# Side-chain replacements in a nanobody against YdgT

The target is the transcription modulator YdgT from the Tenebrionibacter/Tenebrionicola group. Its site is a mostly helical surface that mixes hydrophobic and charged side chains and includes the chain's C-terminal end. All structures and binding outcomes here are computed predictions, with no assay behind them.

Target sequence: MTVLDYLLKFRKVNTLESLEKLFDRLNYSLTNTNDIINMYRAADHRRAELVSGGRLFDPGQVPKSIWRYVQ

Starting nanobody: QVQLQQSGGGLVQAGGSLRLSCAASGRTSRIRSYGWFRQAPGKEREFVGGIRVVDGKTTYADSVRGRFTISRDDAKATVYLQMNSLKPEDTAVYYCATSPLFRDISDEDFYSIWGQGTQVTVSS

A model of the two together, with the target as the first chain:
Amino acid sequence: MTVLDYLLKFRKVNTLESLEKLFDRLNYSLTNTNDIINMYRAADHRRAELVSGGRLFDPGQVPKSIWRYVQ
Amino acid sequence: QVQLQQSGGGLVQAGGSLRLSCAASGRTSRIRSYGWFRQAPGKEREFVGGIRVVDGKTTYADSVRGRFTISRDDAKATVYLQMNSLKPEDTAVYYCATSPLFRDISDEDFYSIWGQGTQVTVSS
């Protein structure tokens, strides 16, 4: 699956708590390294959206200043 | 929380070798990458090299490529920086850092937890 495919999955949840539950489930079940990397990139992107009050960003368009609020 | 404990370092003659260690403790399952940075007096902190946890891929600054090697011991949650063929210009305080983000490994702005720093001095 692509980064965008995972991002669309993560956008179905709207809290950091629900996102981290979905992330943990995927992280436990995935075995293909490319799928894991794509999932990790999508999860980081969604974390950035959620700490920005739920504002959506296109891939590659998260402002750099936002990343310091993602833990 | 993640805590980082650095060890190694010291004084060495040019051409010599040192190995730095960075031991992580606490919630280490959230670590996505380790980075090594250094800061010489009067200079900005610079990227030295890093390692991605997911696949062990390493990246190095051009100034250290071929001389420095990063390795990781998963069981100990520890990363190492092996420094060979050391030069006086390698003299600096060396920092290890960790990131919970799967981002550009060379960008210090993506690292949230930093070690205390280790002095490396290379004499001519």

In the starting model, binder residues R32, V54 and F102 cover a patch formed by target I36, I37, Y40 and R41. Binder L101, R103 and F110 gather around target W67, while binder D107 and D109 form salt bridges with target K64. Each mutant is built on the best design so far and compared with it.

## R32W

What does tryptophan do in place of arginine at CDR1 position 32? The mutant ranks worse. R32 rests against target Y40, and W32 keeps that contact while also reaching target F23. The added packing apparently fails to make up for arginine's charge or flexibility.

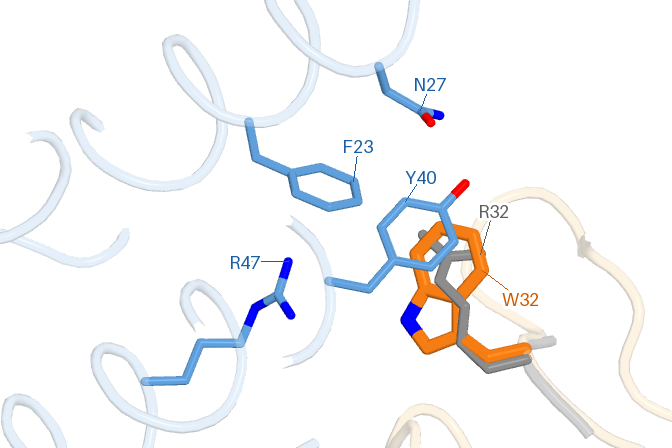
R32W is shown with target F23, N27, Y40 and R47, with the old side chain gray, the new one orange and target residues blue. These views use one predicted model apiece and draw its polar contacts as dashes; a bond that most other predictions lack is treated as absent in the text.

## F102M

How does methionine compare with phenylalanine at CDR3 position 102? The modelled interface improves greatly, and F102M is carried forward. Both residues lie against target I37, Y40 and R41 and hydrogen-bond through their backbone to target D44, while binder V54 loses its contact with target Y40. These contacts do not explain the gain, though a flexible chain may fit the patch better than a rigid ring.

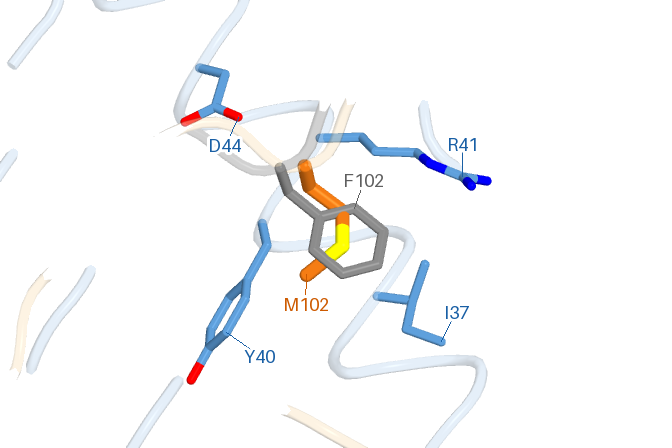
F102M is shown among target I37, Y40, R41 and D44.

## R32P

What happens with proline at binder position 32? This mutant ranks far worse. Arginine lay against target Y40, whereas the proline version cannot be placed reliably on the target. Proline removes the long side chain and restricts the backbone, either of which could unsettle CDR1.

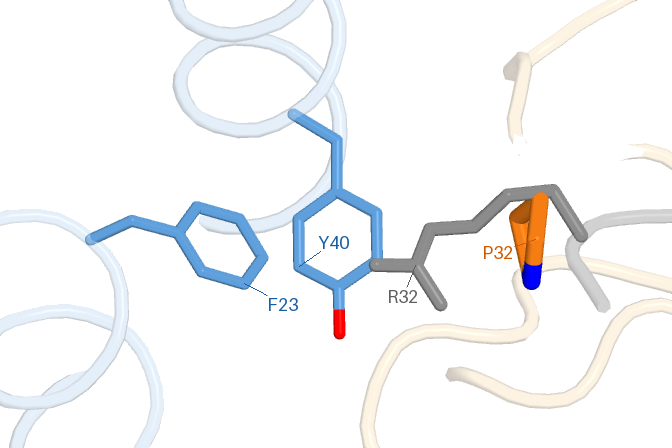
R32P is shown beside target F23 and Y40.

## R30N

How does asparagine fare at CDR1 position 30? The ranking is far worse. In the best design so far, R30 forms a salt bridge with target E20, although it also lies near the like charge of target R47. With asparagine, no dependable binding arrangement emerges, perhaps because a short, neutral side chain cannot replace that bridge.

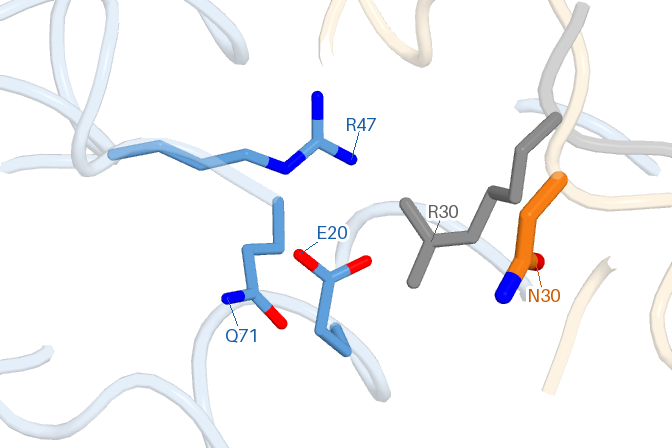
R30N is shown with target E20, R47 and Q71.

## R32M

What follows when binder R32 becomes methionine? The design ranks far worse. Arginine's contact with target Y40 gives way to an uncertain placement of the whole nanobody. Methionine is also long and flexible, so the charged, hydrogen-bonding tip of arginine may be what matters.

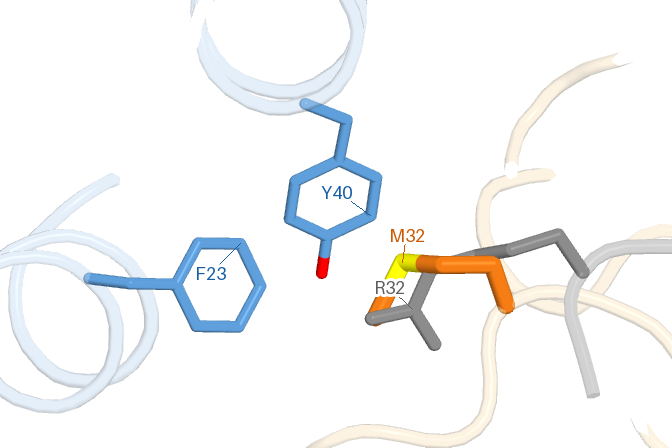
R32M appears next to target F23 and Y40.

## L101I

Does exchanging leucine for its isomer isoleucine matter at CDR3 position 101? Yes, the modelled interface deteriorates. Either residue touches target D44, W67 and V70, but the salt bridge between binder R30 and target E20 disappears. Isoleucine branches closer to the backbone, which may subtly alter how the loop sits.

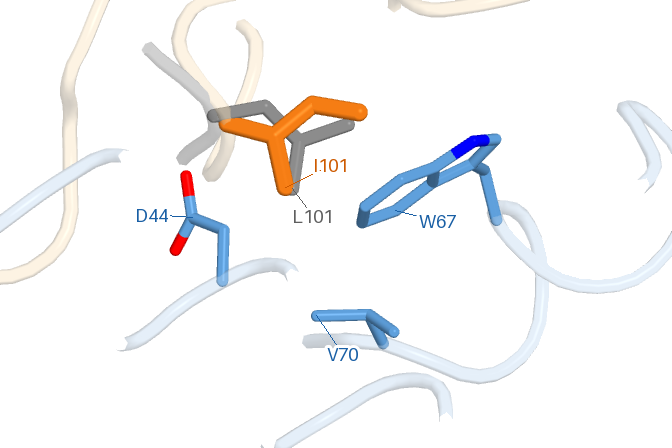
L101I is shown against target D44, W67 and V70.

## V54I

What does enlarging valine to isoleucine do at CDR2 position 54? The ranking stays about the same, and valine is retained. Both side chains meet target I36 and I37, so the extra carbon seems to be accommodated without adding anything useful.

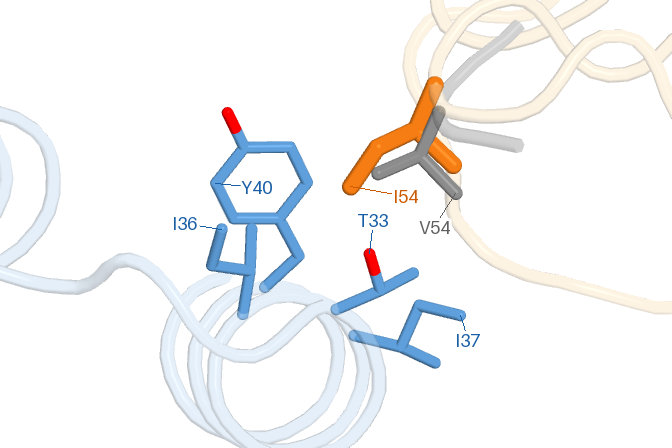
V54I is shown near target T33, I36, I37 and Y40.

## D107N

What is the effect of replacing aspartate with neutral asparagine at CDR3 position 107? The modelled interface deteriorates sharply. D107 forms a salt bridge with target K64, which N107 only grazes. Binder D109 also loses its packing and salt bridge with that lysine, and binder M102 loses its backbone hydrogen bond to target D44, although binder V54 regains target Y40. Since the replacement is similar in size, the negative charge probably helps hold CDR3 in position.

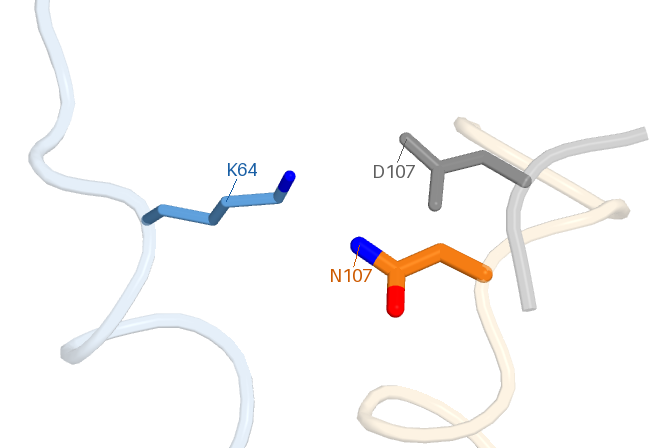
D107N is shown with target K64.

## R30T

How does threonine perform in place of binder R30? It ranks far worse. The salt bridge to target E20 is gone, and T30 makes no lasting contact with the target. As with asparagine, losing reach and charge appears to outweigh any relief from repulsion by target R47.

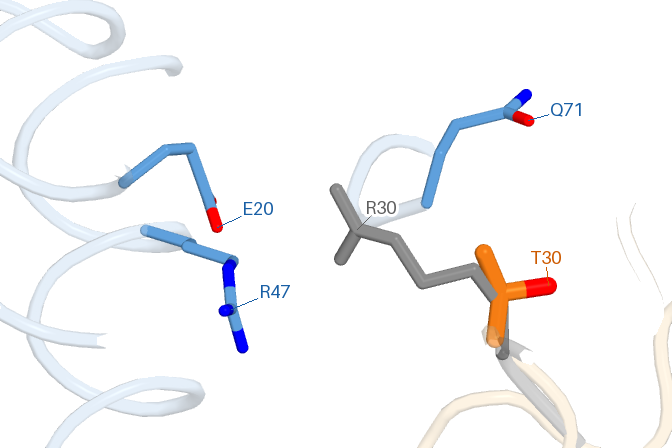
R30T appears alongside target E20, R47 and Q71.

## F110Y

What comes of changing phenylalanine to tyrosine at CDR3 position 110? The mutant ranks better, so F110Y joins F102M. The ring still lies against target K64 and W67, while binder L101 loses contact with target D44. Tyrosine's hydroxyl may suit the polar surroundings of the lysine, but no new hydrogen bond appears to support that idea.

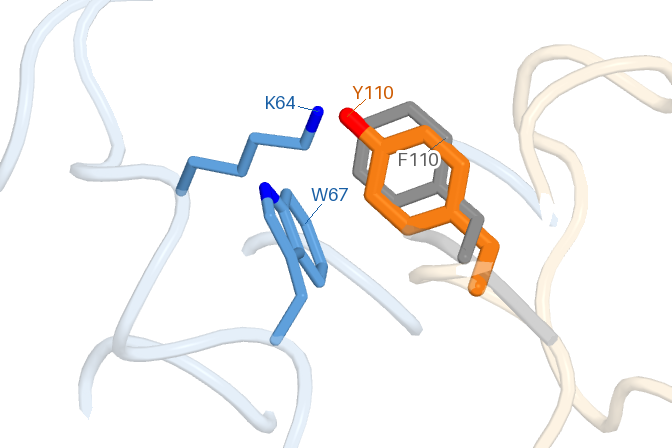
F110Y is shown against target K64 and W67.

## R103M

How does the design respond to methionine in place of arginine at CDR3 position 103? Its modelled interface deteriorates. Both residues touch target W67, so the contacts alone give no reason. A positive charge can interact favorably with a tryptophan ring, and methionine may be giving up that attraction.

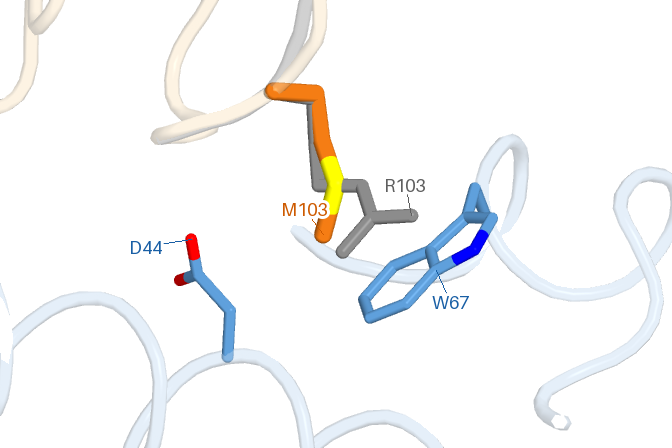
R103M is shown near target D44 and W67.

## D55Y

What if aspartate at CDR2 position 55 becomes tyrosine? The result ranks far worse. D55 only brushes target T33 and I37, yet the tyrosine mutant has no trustworthy position on the target. The ring may be too bulky here, or aspartate may help shape the loop.

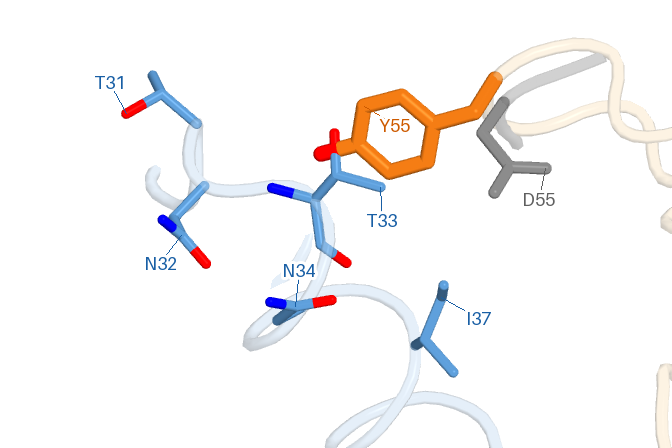
D55Y, laid onto the earlier design's pose, is shown with target T31, N32, T33, N34 and I37.

## Y110H

How does histidine compare with tyrosine at binder position 110? The modelled interface deteriorates greatly. Y110 sits against target K64 and W67, whereas H110 holds no stable contact. Among other shifts, binder D109 stops packing against target K64 and binder L101 regains target D44. The smaller, more polar ring seems unable to fill the space that phenylalanine and tyrosine occupy.

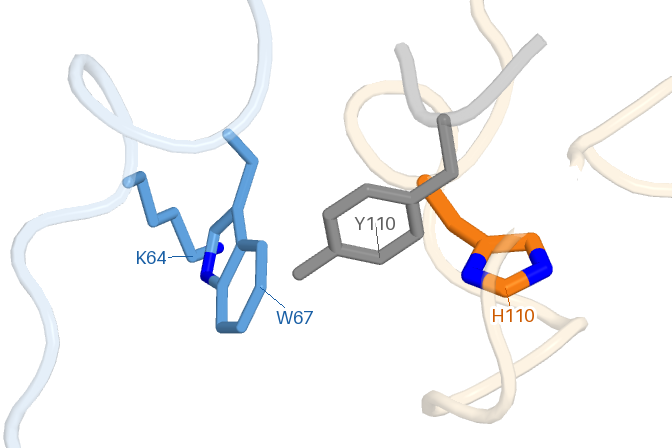
Y110H appears with target K64 and W67.

## P100L

What does leucine do in place of proline at CDR3 position 100? The ranking is essentially unchanged, and proline stays. Each residue contacts target Q71. Elsewhere, binder L101 picks up target D44 and binder R30 is no longer close to target R47, with no net benefit. Proline's rigidity appears dispensable here.

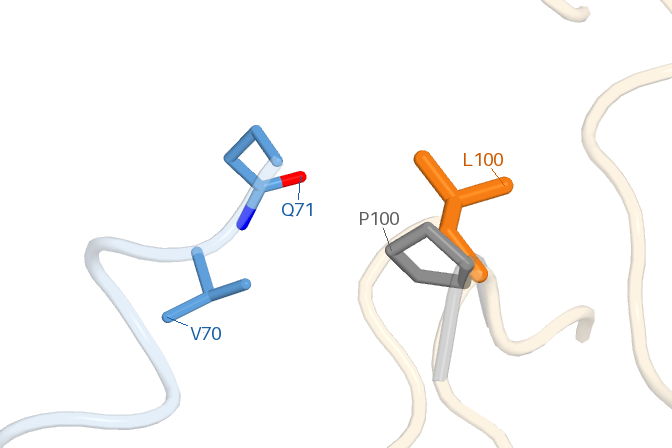
P100L is shown beside target V70 and Q71.

## R103K

Where does lysine at binder position 103 leave the design? The modelled interface improves, and R103K is kept along with F102M and F110Y. Lysine leans on target W67 just as arginine does. Taken with the methionine result, this suggests that positive charge is useful here, although the contacts do not reveal why lysine outranks arginine.

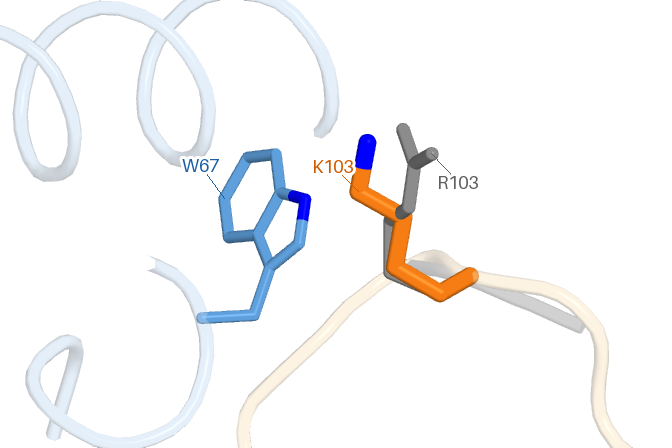
R103K is shown against target W67.

## L101I with Y110 and K103

How does L101I fare now that the binder carries Y110 and K103? It again ranks worse. Isoleucine keeps leucine's contacts with target W67 and V70 and adds target D44. No salt bridge is lost this time, which points to side-chain shape as the likelier cause in both mutants.

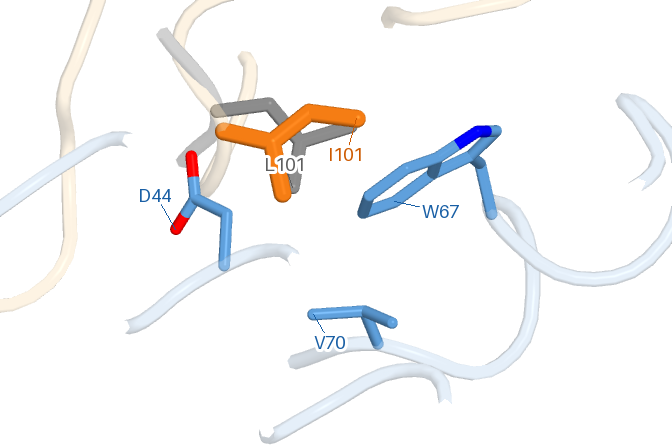
L101I appears among target D44, W67 and V70.

## D55T

What does threonine bring in place of binder D55? The mutant ranks worse. Like aspartate, it only skims target T33 and I37, but neighboring binder V54 loses its contact with I37. Because both a small and a large replacement do harm, bulk alone is an unlikely explanation, and aspartate may support the local shape of CDR2.

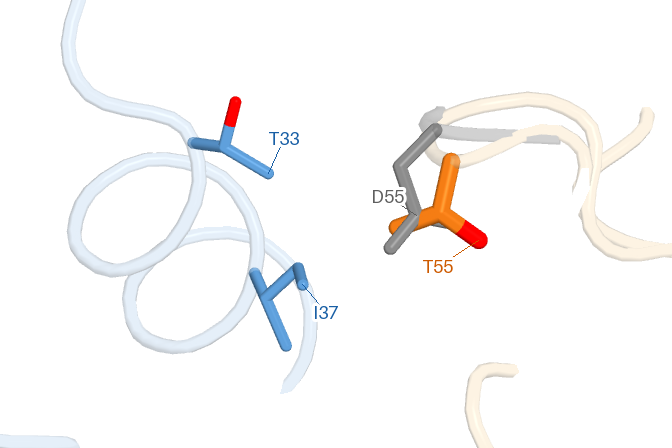
D55T is shown near target T33 and I37.

## K103T

What happens when binder K103 becomes threonine? The modelled interface deteriorates sharply. Lysine reaches target W67, while threonine makes no persistent contact. Binder R30 also trades its hydrogen bond to the backbone of target Q71 for a salt bridge with target E20. Threonine lacks both length and charge, which may explain a steeper drop than methionine produced.

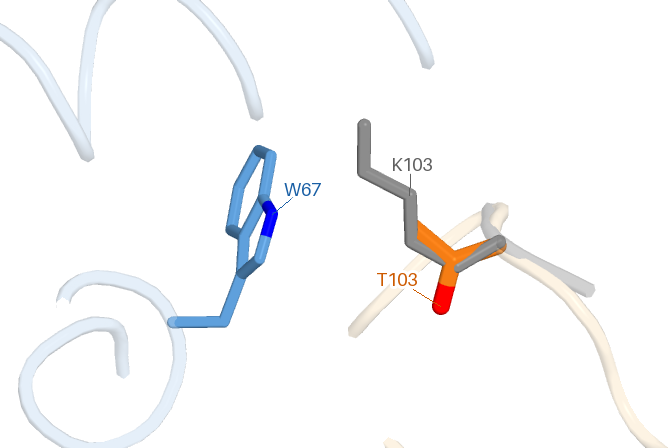
K103T is shown with target W67.

## F102M+R103K+F110Y

The best design overall is F102M+R103K+F110Y. It ranks far better than the starting nanobody, and its interface is predicted with confidence.

Final nanobody: QVQLQQSGGGLVQAGGSLRLSCAASGRTSRIRSYGWFRQAPGKEREFVGGIRVVDGKTTYADSVRGRFTISRDDAKATVYLQMNSLKPEDTAVYYCATSPLMKDISDEDYYSIWGQGTQVTVSS

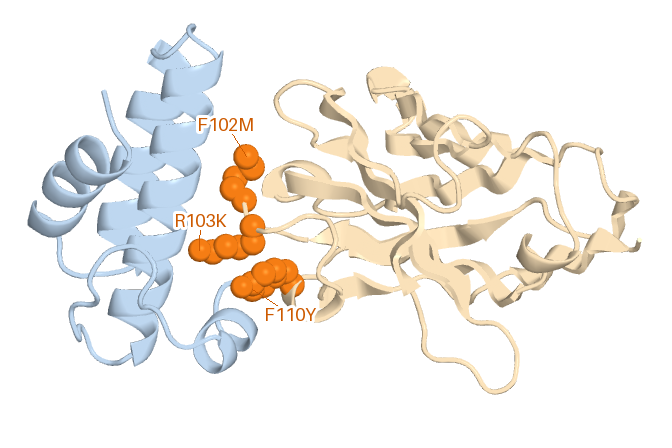
The whole final complex is shown with the target pale blue, the binder pale orange and the side chains of F102M+R103K+F110Y as orange spheres.

## What YdgT wants from a binder

The predictions favor an interface carried mainly by CDR3. Methionine is preferred at binder position 102, against target I37, Y40 and R41. Around target W67, they favor leucine at binder position 101, a long positive side chain at 103, preferably lysine, and a six-membered aromatic ring at 110, preferably tyrosine. Binder D107 and D109 pair with target K64, though only D107 is tested by replacement.

Outside CDR3, the predictions favor keeping binder R30, R32 and D55, even though the arginines lie near a positive target residue and the aspartate makes little contact. Binder position 54 accepts valine or isoleucine, and position 100 accepts proline or leucine.

The changes to avoid, by these predictions, are neutral replacements at binder positions 30, 32, 55, 103 and 107, isoleucine at 101 and histidine at 110. Extra contacts alone are a poor guide, since each favored replacement keeps its target partners and changes only the side chain that meets them.